Side-chain changes in a nanobody against a FeoA-like protein

The target is a ferrous iron transporter FeoA-like domain-containing protein from Bacillota.

Target sequence, possibly a single domain of the protein: MFLTKAKVGQTVNIVKIEGKEKNQKFLFSLGCFEGESITLISILGGNYIVNIKDGRYAIDESLARSIVIQV

Starting nanobody, numbered sequentially rather than by an antibody scheme: QVQLVESGGGLVQAGGSLRLSCAASGSDGTLLLMGWYRQAPGKQRELVAAILSFGRLSYGDFVKGRFTISRGNAKNTVYLQMNSLSVEDTAVYYCAAAFEDPGGRITAYWGQGTQVTVSS

The two are predicted to dock like this:
Amino acid sequence: MFLTKAKVGQTVNIVKIEGKEKNQKFLFSLGCFEGESITLISILGGNYIVNIKDGRYAIDESLARSIVIQV
Amino acid sequence: QVQLVESGGGLVQAGGSLRLSCAASGSDGTLLLMGWYRQAPGKQRELVAAILSFGRLSYGDFVKGRFTISRGNAKNTVYLQMNSLSVEDTAVYYCAAAFEDPGGRITAYWGQGTQVTVSS
Repeated sequence: MFLTKAKVGQTVNIVKIEGKEKNQKFLFSLGCFEGESITLISILGGNYIVNIKDGRYAIDESLARSIVIQV
Repeated sequence: QVQLVESGGGLVQAGGSLRLSCAASGSDGTLLLMGWYRQAPGKQRELVAAILSFGRLSYGDFVKGRFTISRGNAKNTVYLQMNSLSVEDTAVYYCAAAFEDPGGRITAYWGQGTQVTVSS
């Protein structure tokens, strides 16, 4: 399932990063790749605030749909 | 206490333009997201435009290139330039910002809203 389907407050494992190459490259630059944990902190109208490693980021829905998670 | 103050709303004829501004004060944290959301009567609040991490921009599908969000020179200030307005753009426009405080807590704040009314 995509990160967009996670519950707010949930920490999940990333199974795969997919989608447009530029979105994948951006997510990889944040340390967002297979085997890492990601936490969905909040959702603000189609924008997602996440914790990846030591960073907090606001990402759009297109980027969030590029993150395949396992709950 | 974080406070967001919107300005620039009002009544405008269809095809016209408005520029909204919003400034956040009282935060000692790191800004993660700042932008504009709108709510028309009987509808859910929806994204208009936001500035995200690393300056990435996010627009609602209905914007279709008509609106532009930008950062101001003043800290924690954003503007929304709205062009080619139509009656469907009539709504209360809310500024929103999410901050991470020094303790690591993340909180979203909302302004009181500014009315935009587009007459035909």

Every structure and binding outcome here is a computer prediction, not a measurement.

Problem 1. What happens when two neighbors in the binder's CDR2 change together, Ser53→Thr and Phe54→Leu?

Solution. The variant ranks worse, so the starting design remains the parent, the design on which the next trial builds. Ser53 makes two hydrogen bonds to target Ala58, and Thr53 lacks the one joining the two backbones. Phe54 lies against target Phe26, Leu30 and Tyr57, whereas the smaller leucine reaches only Phe26. Either loss could account for the result.

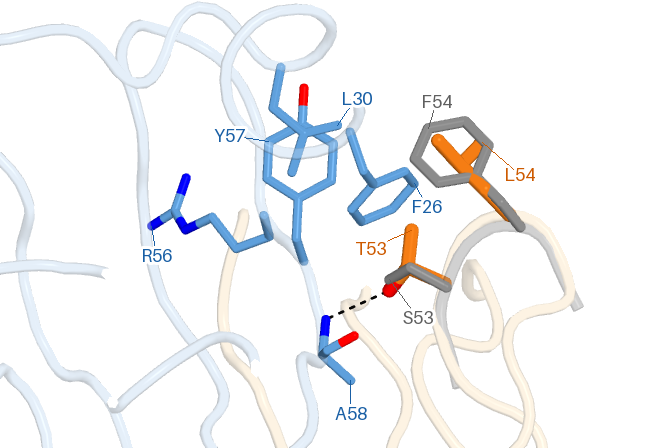
Ser53→Thr and Phe54→Leu beside target Phe26, Leu30, Tyr57 and Ala58, with old side chains gray, new ones orange and target residues blue. Here and below, any dashes link polar atoms that lie close in one sampled model; the text follows the consensus of the predictions, so the two can differ.

Problem 2. How does the binder respond to Ala50→Asn, at the start of CDR2?

Solution. It becomes a far poorer predicted binder. Ala50 only grazes target Asn47, and with asparagine the complex cannot be modelled reliably. A polar partner for Asn47 sounds reasonable, but there may be too little room here for an amide.

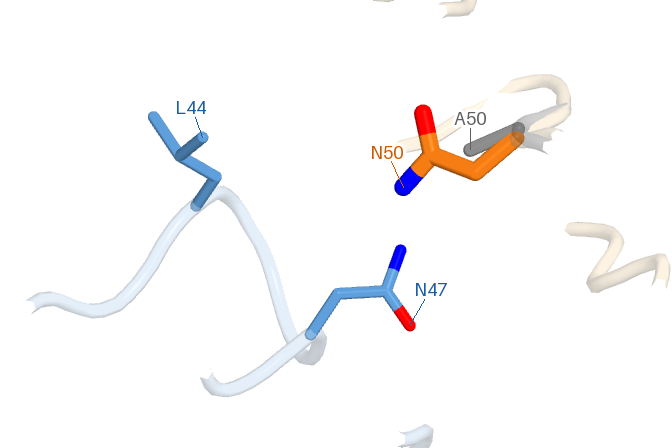
Ala50→Asn, overlaid on the parent's pose, near target Leu44 and Asn47.

Problem 3. What does a negative charge in CDR2 do, introduced by Ser58→Asp?

Solution. The change is predicted to be beneficial, and this variant becomes the parent. Like serine, Asp58 hydrogen-bonds to target Asn47, and it also touches target Asp60, despite their like charges. Binder Tyr37 moves its hydrogen bond from the backbone of target Leu44 to Asn47, while packing contacts with target Leu44 and Leu63 lapse. Fuller engagement of Asn47 may outweigh these costs.

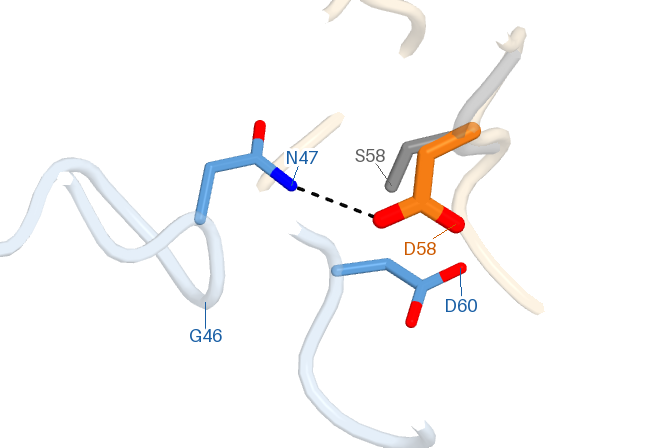
Ser58→Asp with target Gly46, Asn47 and Asp60.

Problem 4. How does Leu32→Asp in CDR1 fare alongside Leu52→Ile in CDR2?

Solution. The pair ranks far worse and yields no dependable structure of the complex. In the parent, Leu32 rests on target Arg56, and Leu52 spans target Asn47, Ala58, Ile59 and Asp60. Aspartate offers the arginine a countercharge but removes nonpolar surface, while isoleucine branches closer to the backbone than leucine. We cannot tell which matters more.

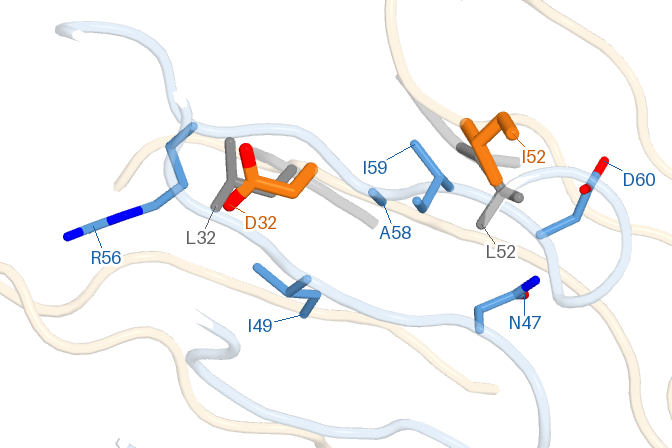
Leu32→Asp and Leu52→Ile among target Asn47, Arg56, Ala58, Ile59 and Asp60.

Problem 5. Suppose Leu32→Ser in CDR1 comes with Glu100→Trp in CDR3. What follows?

Solution. The combination is predicted to be strongly deleterious, leaving the binder's placement uncertain. Both original residues engage target Arg56, Leu32 by packing and Glu100 through a salt bridge. Serine is short and tryptophan is uncharged, so the arginine plausibly loses both kinds of support.

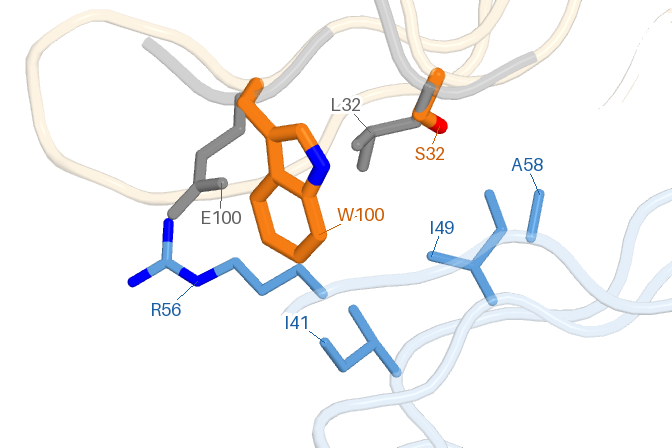
Leu32→Ser and Glu100→Trp near target Ile41, Ile49, Arg56 and Ala58.

Problem 6. What is the effect of shortening a CDR2 side chain with Asp58→Ala?

Solution. This design ranks worse, and Asp58 stays. A methyl group cannot hydrogen-bond to target Asn47, and it scarcely reaches that residue or target Asp60. Binder Leu33 and Tyr37 recover their earlier contacts with target Leu44, and the like-charge pairing is gone, yet the polar contact with Asn47 appears to be worth more.

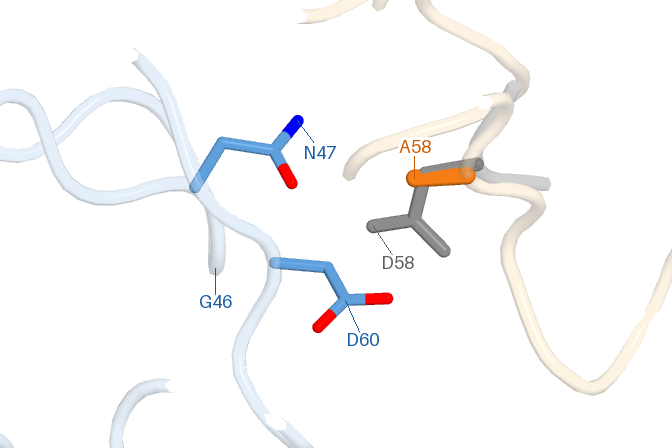
Asp58→Ala next to target Gly46, Asn47 and Asp60.

Problem 7. Where does Leu33→Tyr, in CDR1, place the design?

Solution. It ranks far worse than the parent. Leu33 sits against Asn47 and Ala58 on the target's strands, and the tyrosine variant has no trustworthy bound arrangement. The long, rigid ring may not fit the space that leucine fills.

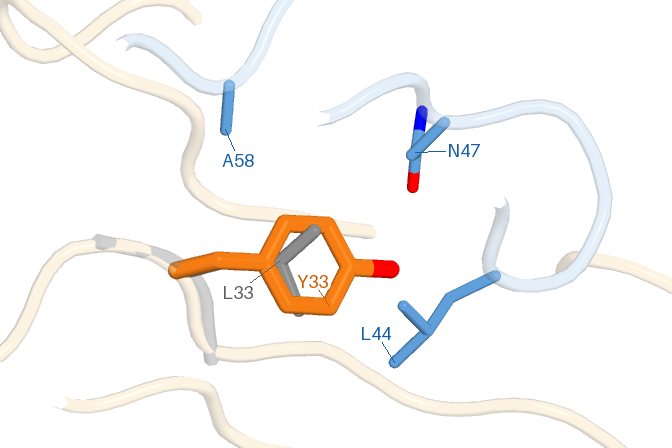
Leu33→Tyr, superimposed on the parent's pose, with target Leu44, Asn47 and Ala58.

Problem 8. What should we expect from Ser53→Arg in CDR2?

Solution. The result is a much poorer predicted binder, with no reliable model of its interface. Ser53 packs against target Tyr57 and lies close enough to target Ala58 for their backbones to hydrogen-bond. So close an approach probably cannot accommodate a long, charged side chain.

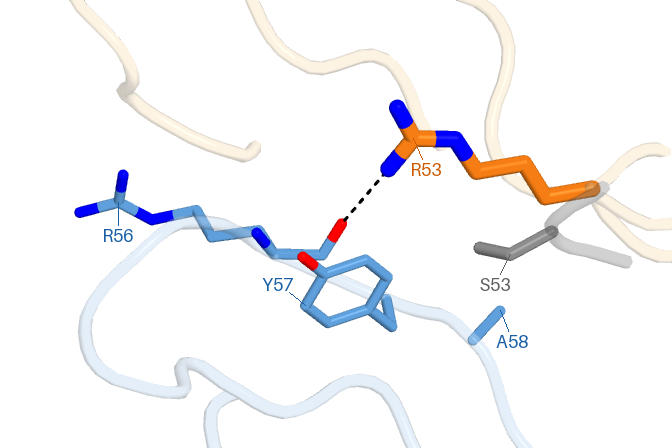
Ser53→Arg beside target Arg56, Tyr57 and Ala58.

Problem 9. How do the adjacent CDR2 changes Leu52→Tyr and Ser53→Leu perform?

Solution. Together they are predicted to be highly deleterious, and no credible complex emerges. The parent's Leu52 and Ser53 cover the target from Tyr57 through Asp60. Enlarging both could push CDR2 off this stretch, although the trial does not separate their effects.

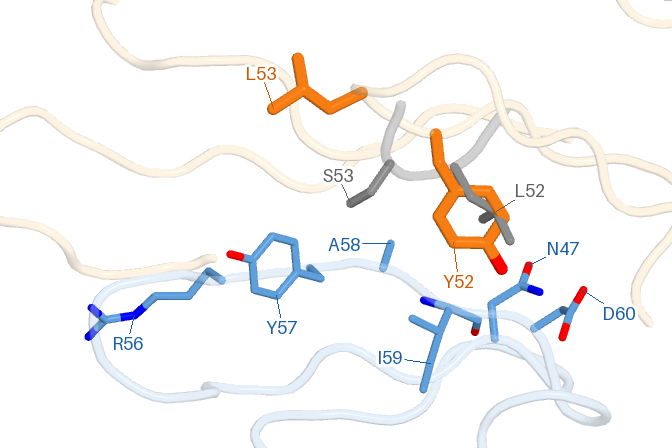
Leu52→Tyr and Ser53→Leu, laid over the parent's pose, near target Asn47, Tyr57, Ala58, Ile59 and Asp60.

Problem 10. What if Asp58→Ser in CDR2 is combined with Ala108→Glu in CDR3?

Solution. The variant is a better predicted binder, and both changes pass into the new parent. Glu108 keeps alanine's contact with target Leu44 and adds a hydrogen bond to target Ser42. Ser58 still bonds to target Asn47, and binder Arg56 gains a salt bridge with target Asp60. This design differs from the start only at position 108 and outranks it, so glutamate earns the credit, though not necessarily through its hydrogen bond.

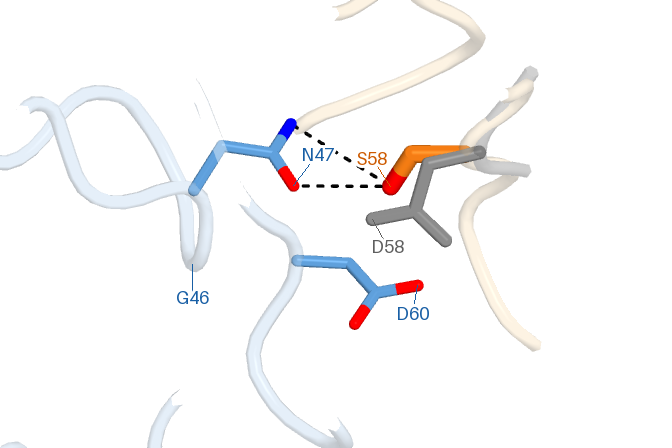
Asp58→Ser with target Gly46, Asn47 and Asp60.

Problem 11. How does an aromatic ring in CDR2, from Ser53→Tyr, affect the ranking?

Solution. The design ranks far worse. Tyr53 still touches target Tyr57, but both hydrogen bonds to target Ala58 disappear, and binder Arg56 parts from target Phe26. The ring's bulk seems to hold the loop away from the target's strand.

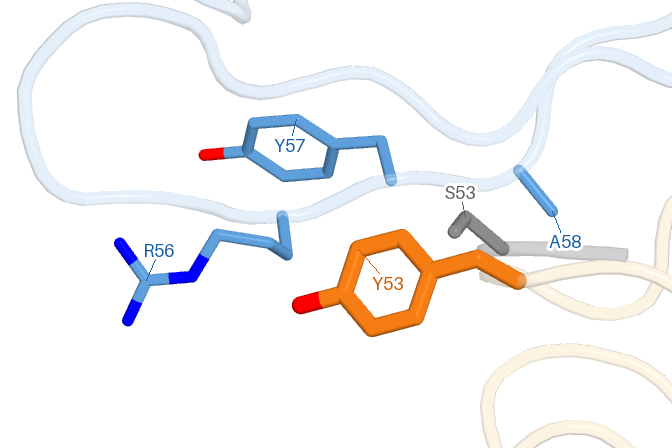
Ser53→Tyr alongside target Arg56, Tyr57 and Ala58.

Problem 12. With Glu108 in place, what comes of Ser58→Asp in CDR2 plus Ile106→Val in CDR3?

Solution. The pair is predicted to be beneficial and is carried forward into the parent. Valine, one carbon smaller, retains isoleucine's contacts with target Ile41, Ile49 and Arg56. Asp58 keeps the hydrogen bond to target Asn47, which gains another from binder Tyr37 and packing from binder Leu33 and Leu47. The losses include the salt bridge between binder Arg56 and target Asp60. The resemblance to trial 3 suggests that aspartate contributes, but valine's share is unknown.

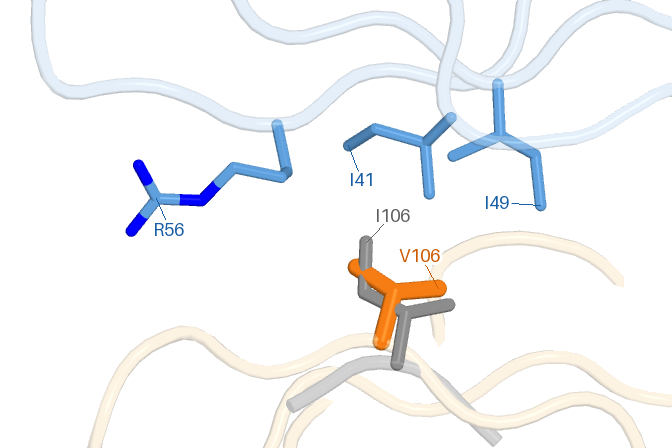
Ile106→Val against target Ile41, Ile49 and Arg56.

Problem 13. What do two added aromatics do, Leu32→Tyr in CDR1 and Gly104→Trp in CDR3?

Solution. They make a far poorer predicted binder. Tyr32 reaches target Ile49 as well as Arg56, and Trp104 packs against that arginine and makes a backbone hydrogen bond to it, where glycine hardly made contact. However, binder Glu100 stops packing on the arginine, and target Asn47 loses its bond from binder Tyr37 and its contact with binder Leu47. The new contacts may come at the expense of more useful ones.

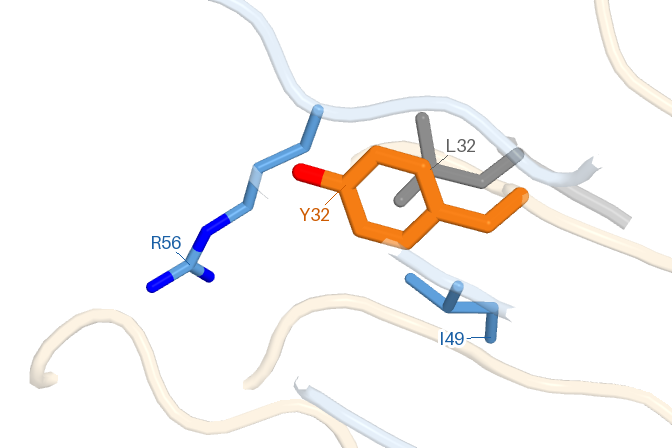
Leu32→Tyr near target Ile49 and Arg56.

Problem 14. Consider Leu33→His in CDR1 with Asp58→Asn in CDR2. Which way does the prediction go?

Solution. These changes are predicted to be strongly deleterious. His33 keeps target Leu44 and Ala58 but exchanges Asn47 for Ile49. Asn58 preserves the bond to target Asn47 without placing a like charge by target Asp60, which looks harmless. Elsewhere, binder Glu100 loses its salt bridge to target Arg56. That loss, or a polar ring among nonpolar neighbors, could be responsible, but neither change is tested alone.

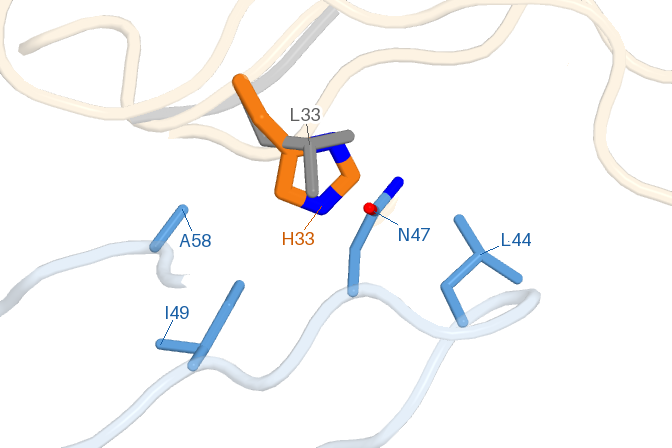
Leu33→His among target Leu44, Asn47, Ile49 and Ala58.

Problem 15. How does Asp58→Tyr in CDR2 compare with the parent?

Solution. It ranks much worse. Tyr58 leans on target Asp60 without charge repulsion, but makes no hydrogen bond to target Asn47. Binder Leu47 also leaves Asn47, and binder Val106 leaves target Arg56. Taken with the alanine variant, this suggests that position 58 needs a short polar group able to meet Asn47.

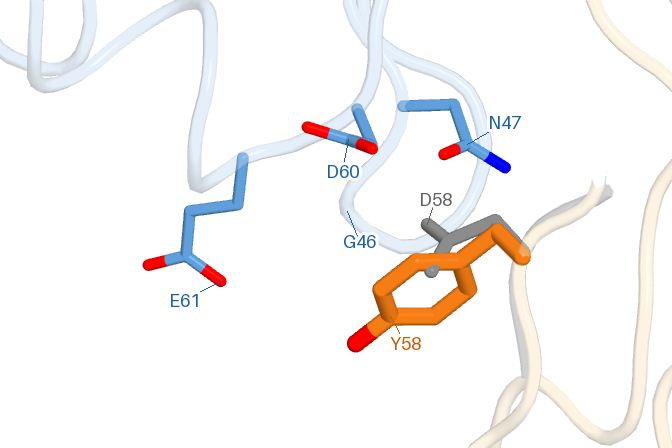
Asp58→Tyr beside target Gly46, Asn47, Asp60 and Glu61.

Problem 16. What results from pairing Leu32→Ile in CDR1 with Glu108→Tyr in CDR3?

Solution. The variant is a far poorer predicted binder. Ile32 keeps target Arg56 and adds Ile49 and Ala58, while Tyr108 preserves glutamate's contacts with target Ser42 and Leu44 and also reaches Ile49. Binder Leu33 and Tyr37 lose their packing on target Leu44 and Gly45, respectively, but the contacts do not clearly explain so large a drop.

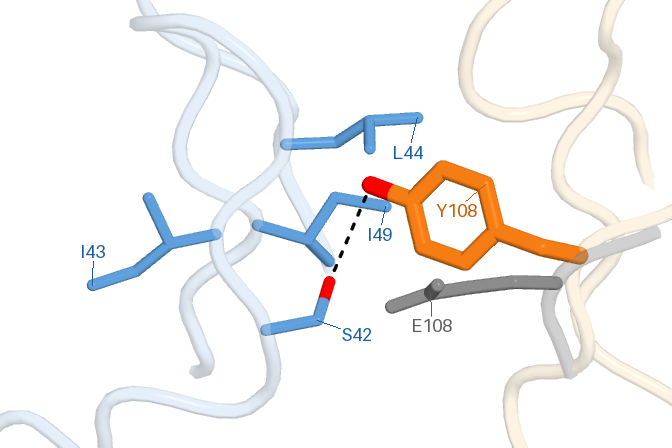
Glu108→Tyr with target Ser42, Ile43, Leu44 and Ile49.

Problem 17. Where do Leu32→Phe in CDR1 and Ser53→Thr in CDR2 take the design?

Solution. The ranking is far worse. Phe32 leaves target Arg56 for Ile49, Tyr57 and Ala58. Binder Leu33 shifts from target Leu44 and Asn47 to Ile49, and binder Phe54 loses target Tyr57. Unlike in trial 1, Thr53 retains both hydrogen bonds to Ala58. Suspicion therefore falls on the phenylalanine disturbing its neighbors, though threonine cannot be cleared.

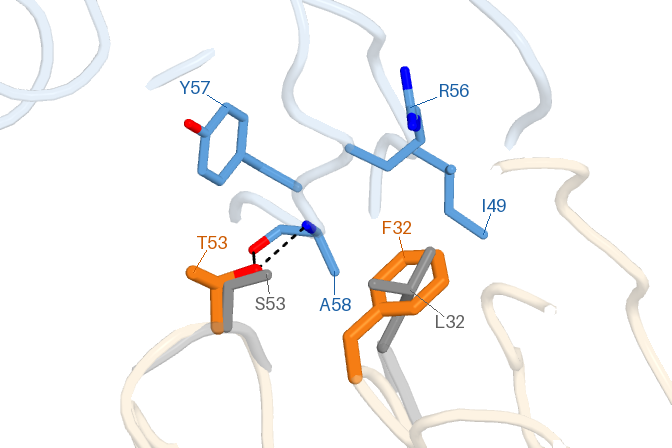
Leu32→Phe and Ser53→Thr near target Ile49, Arg56, Tyr57 and Ala58.

Problem 18. What about Ser53→Asp in CDR2 together with Gly104→Ala in CDR3?

Solution. This pair is predicted to be deleterious. Asp53 stays against target Tyr57 and keeps one hydrogen bond to target Ala58, but the bond between the backbones is lost, as is binder Leu33's contact with target Leu44. Ala104, like glycine, only brushes target Arg56. Position 53 is the likelier cause, although replacing a glycine can also restrict a loop.

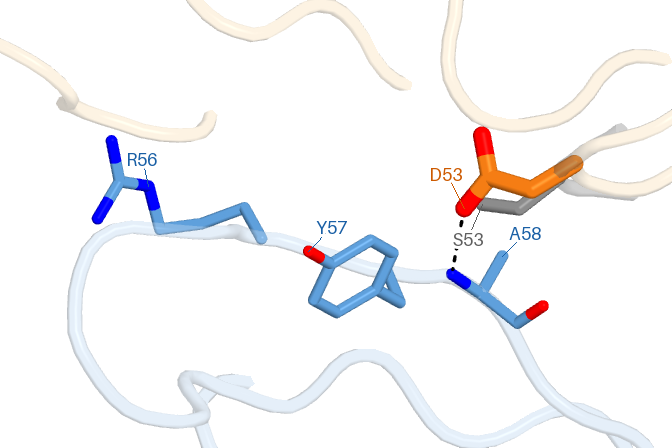
Ser53→Asp next to target Arg56, Tyr57 and Ala58.

Problem 19. What difference does Glu108→Ser make in CDR3?

Solution. The change is predicted to be roughly neutral, and the parent keeps Glu108. Ser108 still touches target Leu44 but has no hydrogen bond to target Ser42, and binder Leu33 slips off Leu44. The Ser42 bond thus appears dispensable here, and the contacts leave glutamate's earlier advantage over alanine unexplained.

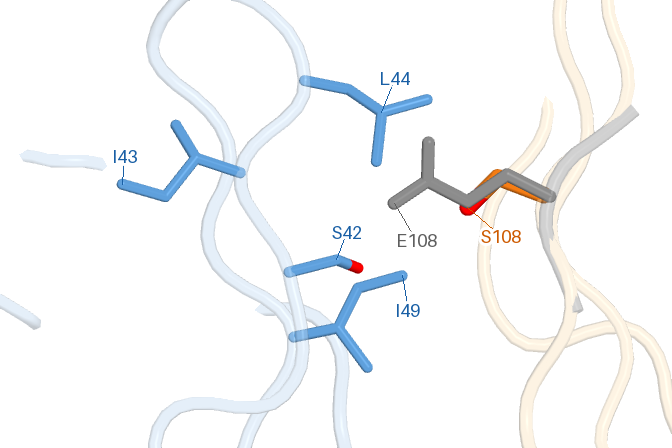
Glu108→Ser beside target Ser42, Ile43, Leu44 and Ile49.

The best design overall comes from trial 12. It carries Ser58→Asp, Ile106→Val and Ala108→Glu, ranks far better than the start, and has a confidently predicted interface.

Final sequence: QVQLVESGGGLVQAGGSLRLSCAASGSDGTLLLMGWYRQAPGKQRELVAAILSFGRLDYGDFVKGRFTISRGNAKNTVYLQMNSLSVEDTAVYYCAAAFEDPGGRVTEYWGQGTQVTVSS

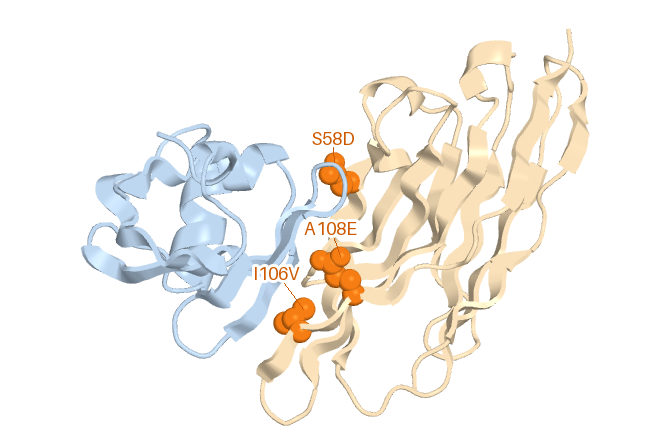
The whole final complex, with the target pale blue, the binder pale orange and the side chains that differ from the start as orange spheres.

What, then, does this target want from a binder? The predictions favor a CDR2 that lies close along the target's strand at Tyr57 to Ile59. Binder Leu52 supplies aliphatic packing, the small Ser53 hydrogen-bonds to the backbone of target Ala58, and the aromatic Phe54 covers target Phe26, Leu30 and Tyr57. At binder position 58 they favor a short hydrogen-bonding partner for target Asn47, preferably aspartate, with binder Leu33, Tyr37 and Leu47 gathered around the same asparagine.

In the favored design, target Arg56 receives nonpolar packing from binder Leu32 and Val106 and a countercharge from Glu100, although these positions are only ever changed alongside others. Val106 also covers target Ile41 and Ile49. Target Leu44 meets binder Leu33, Tyr37, Trp110 and position 108, where glutamate and serine do about equally well.

The predictions disfavor bulky residues at binder position 53, tyrosine at 33 or 58, alanine at 58 and asparagine at 50, as well as every tested pair that replaces Leu32. Every variant that introduces an aromatic ring ranks far worse, even when it gains contacts, so the predictions favor preserving the close fit over adding bulk.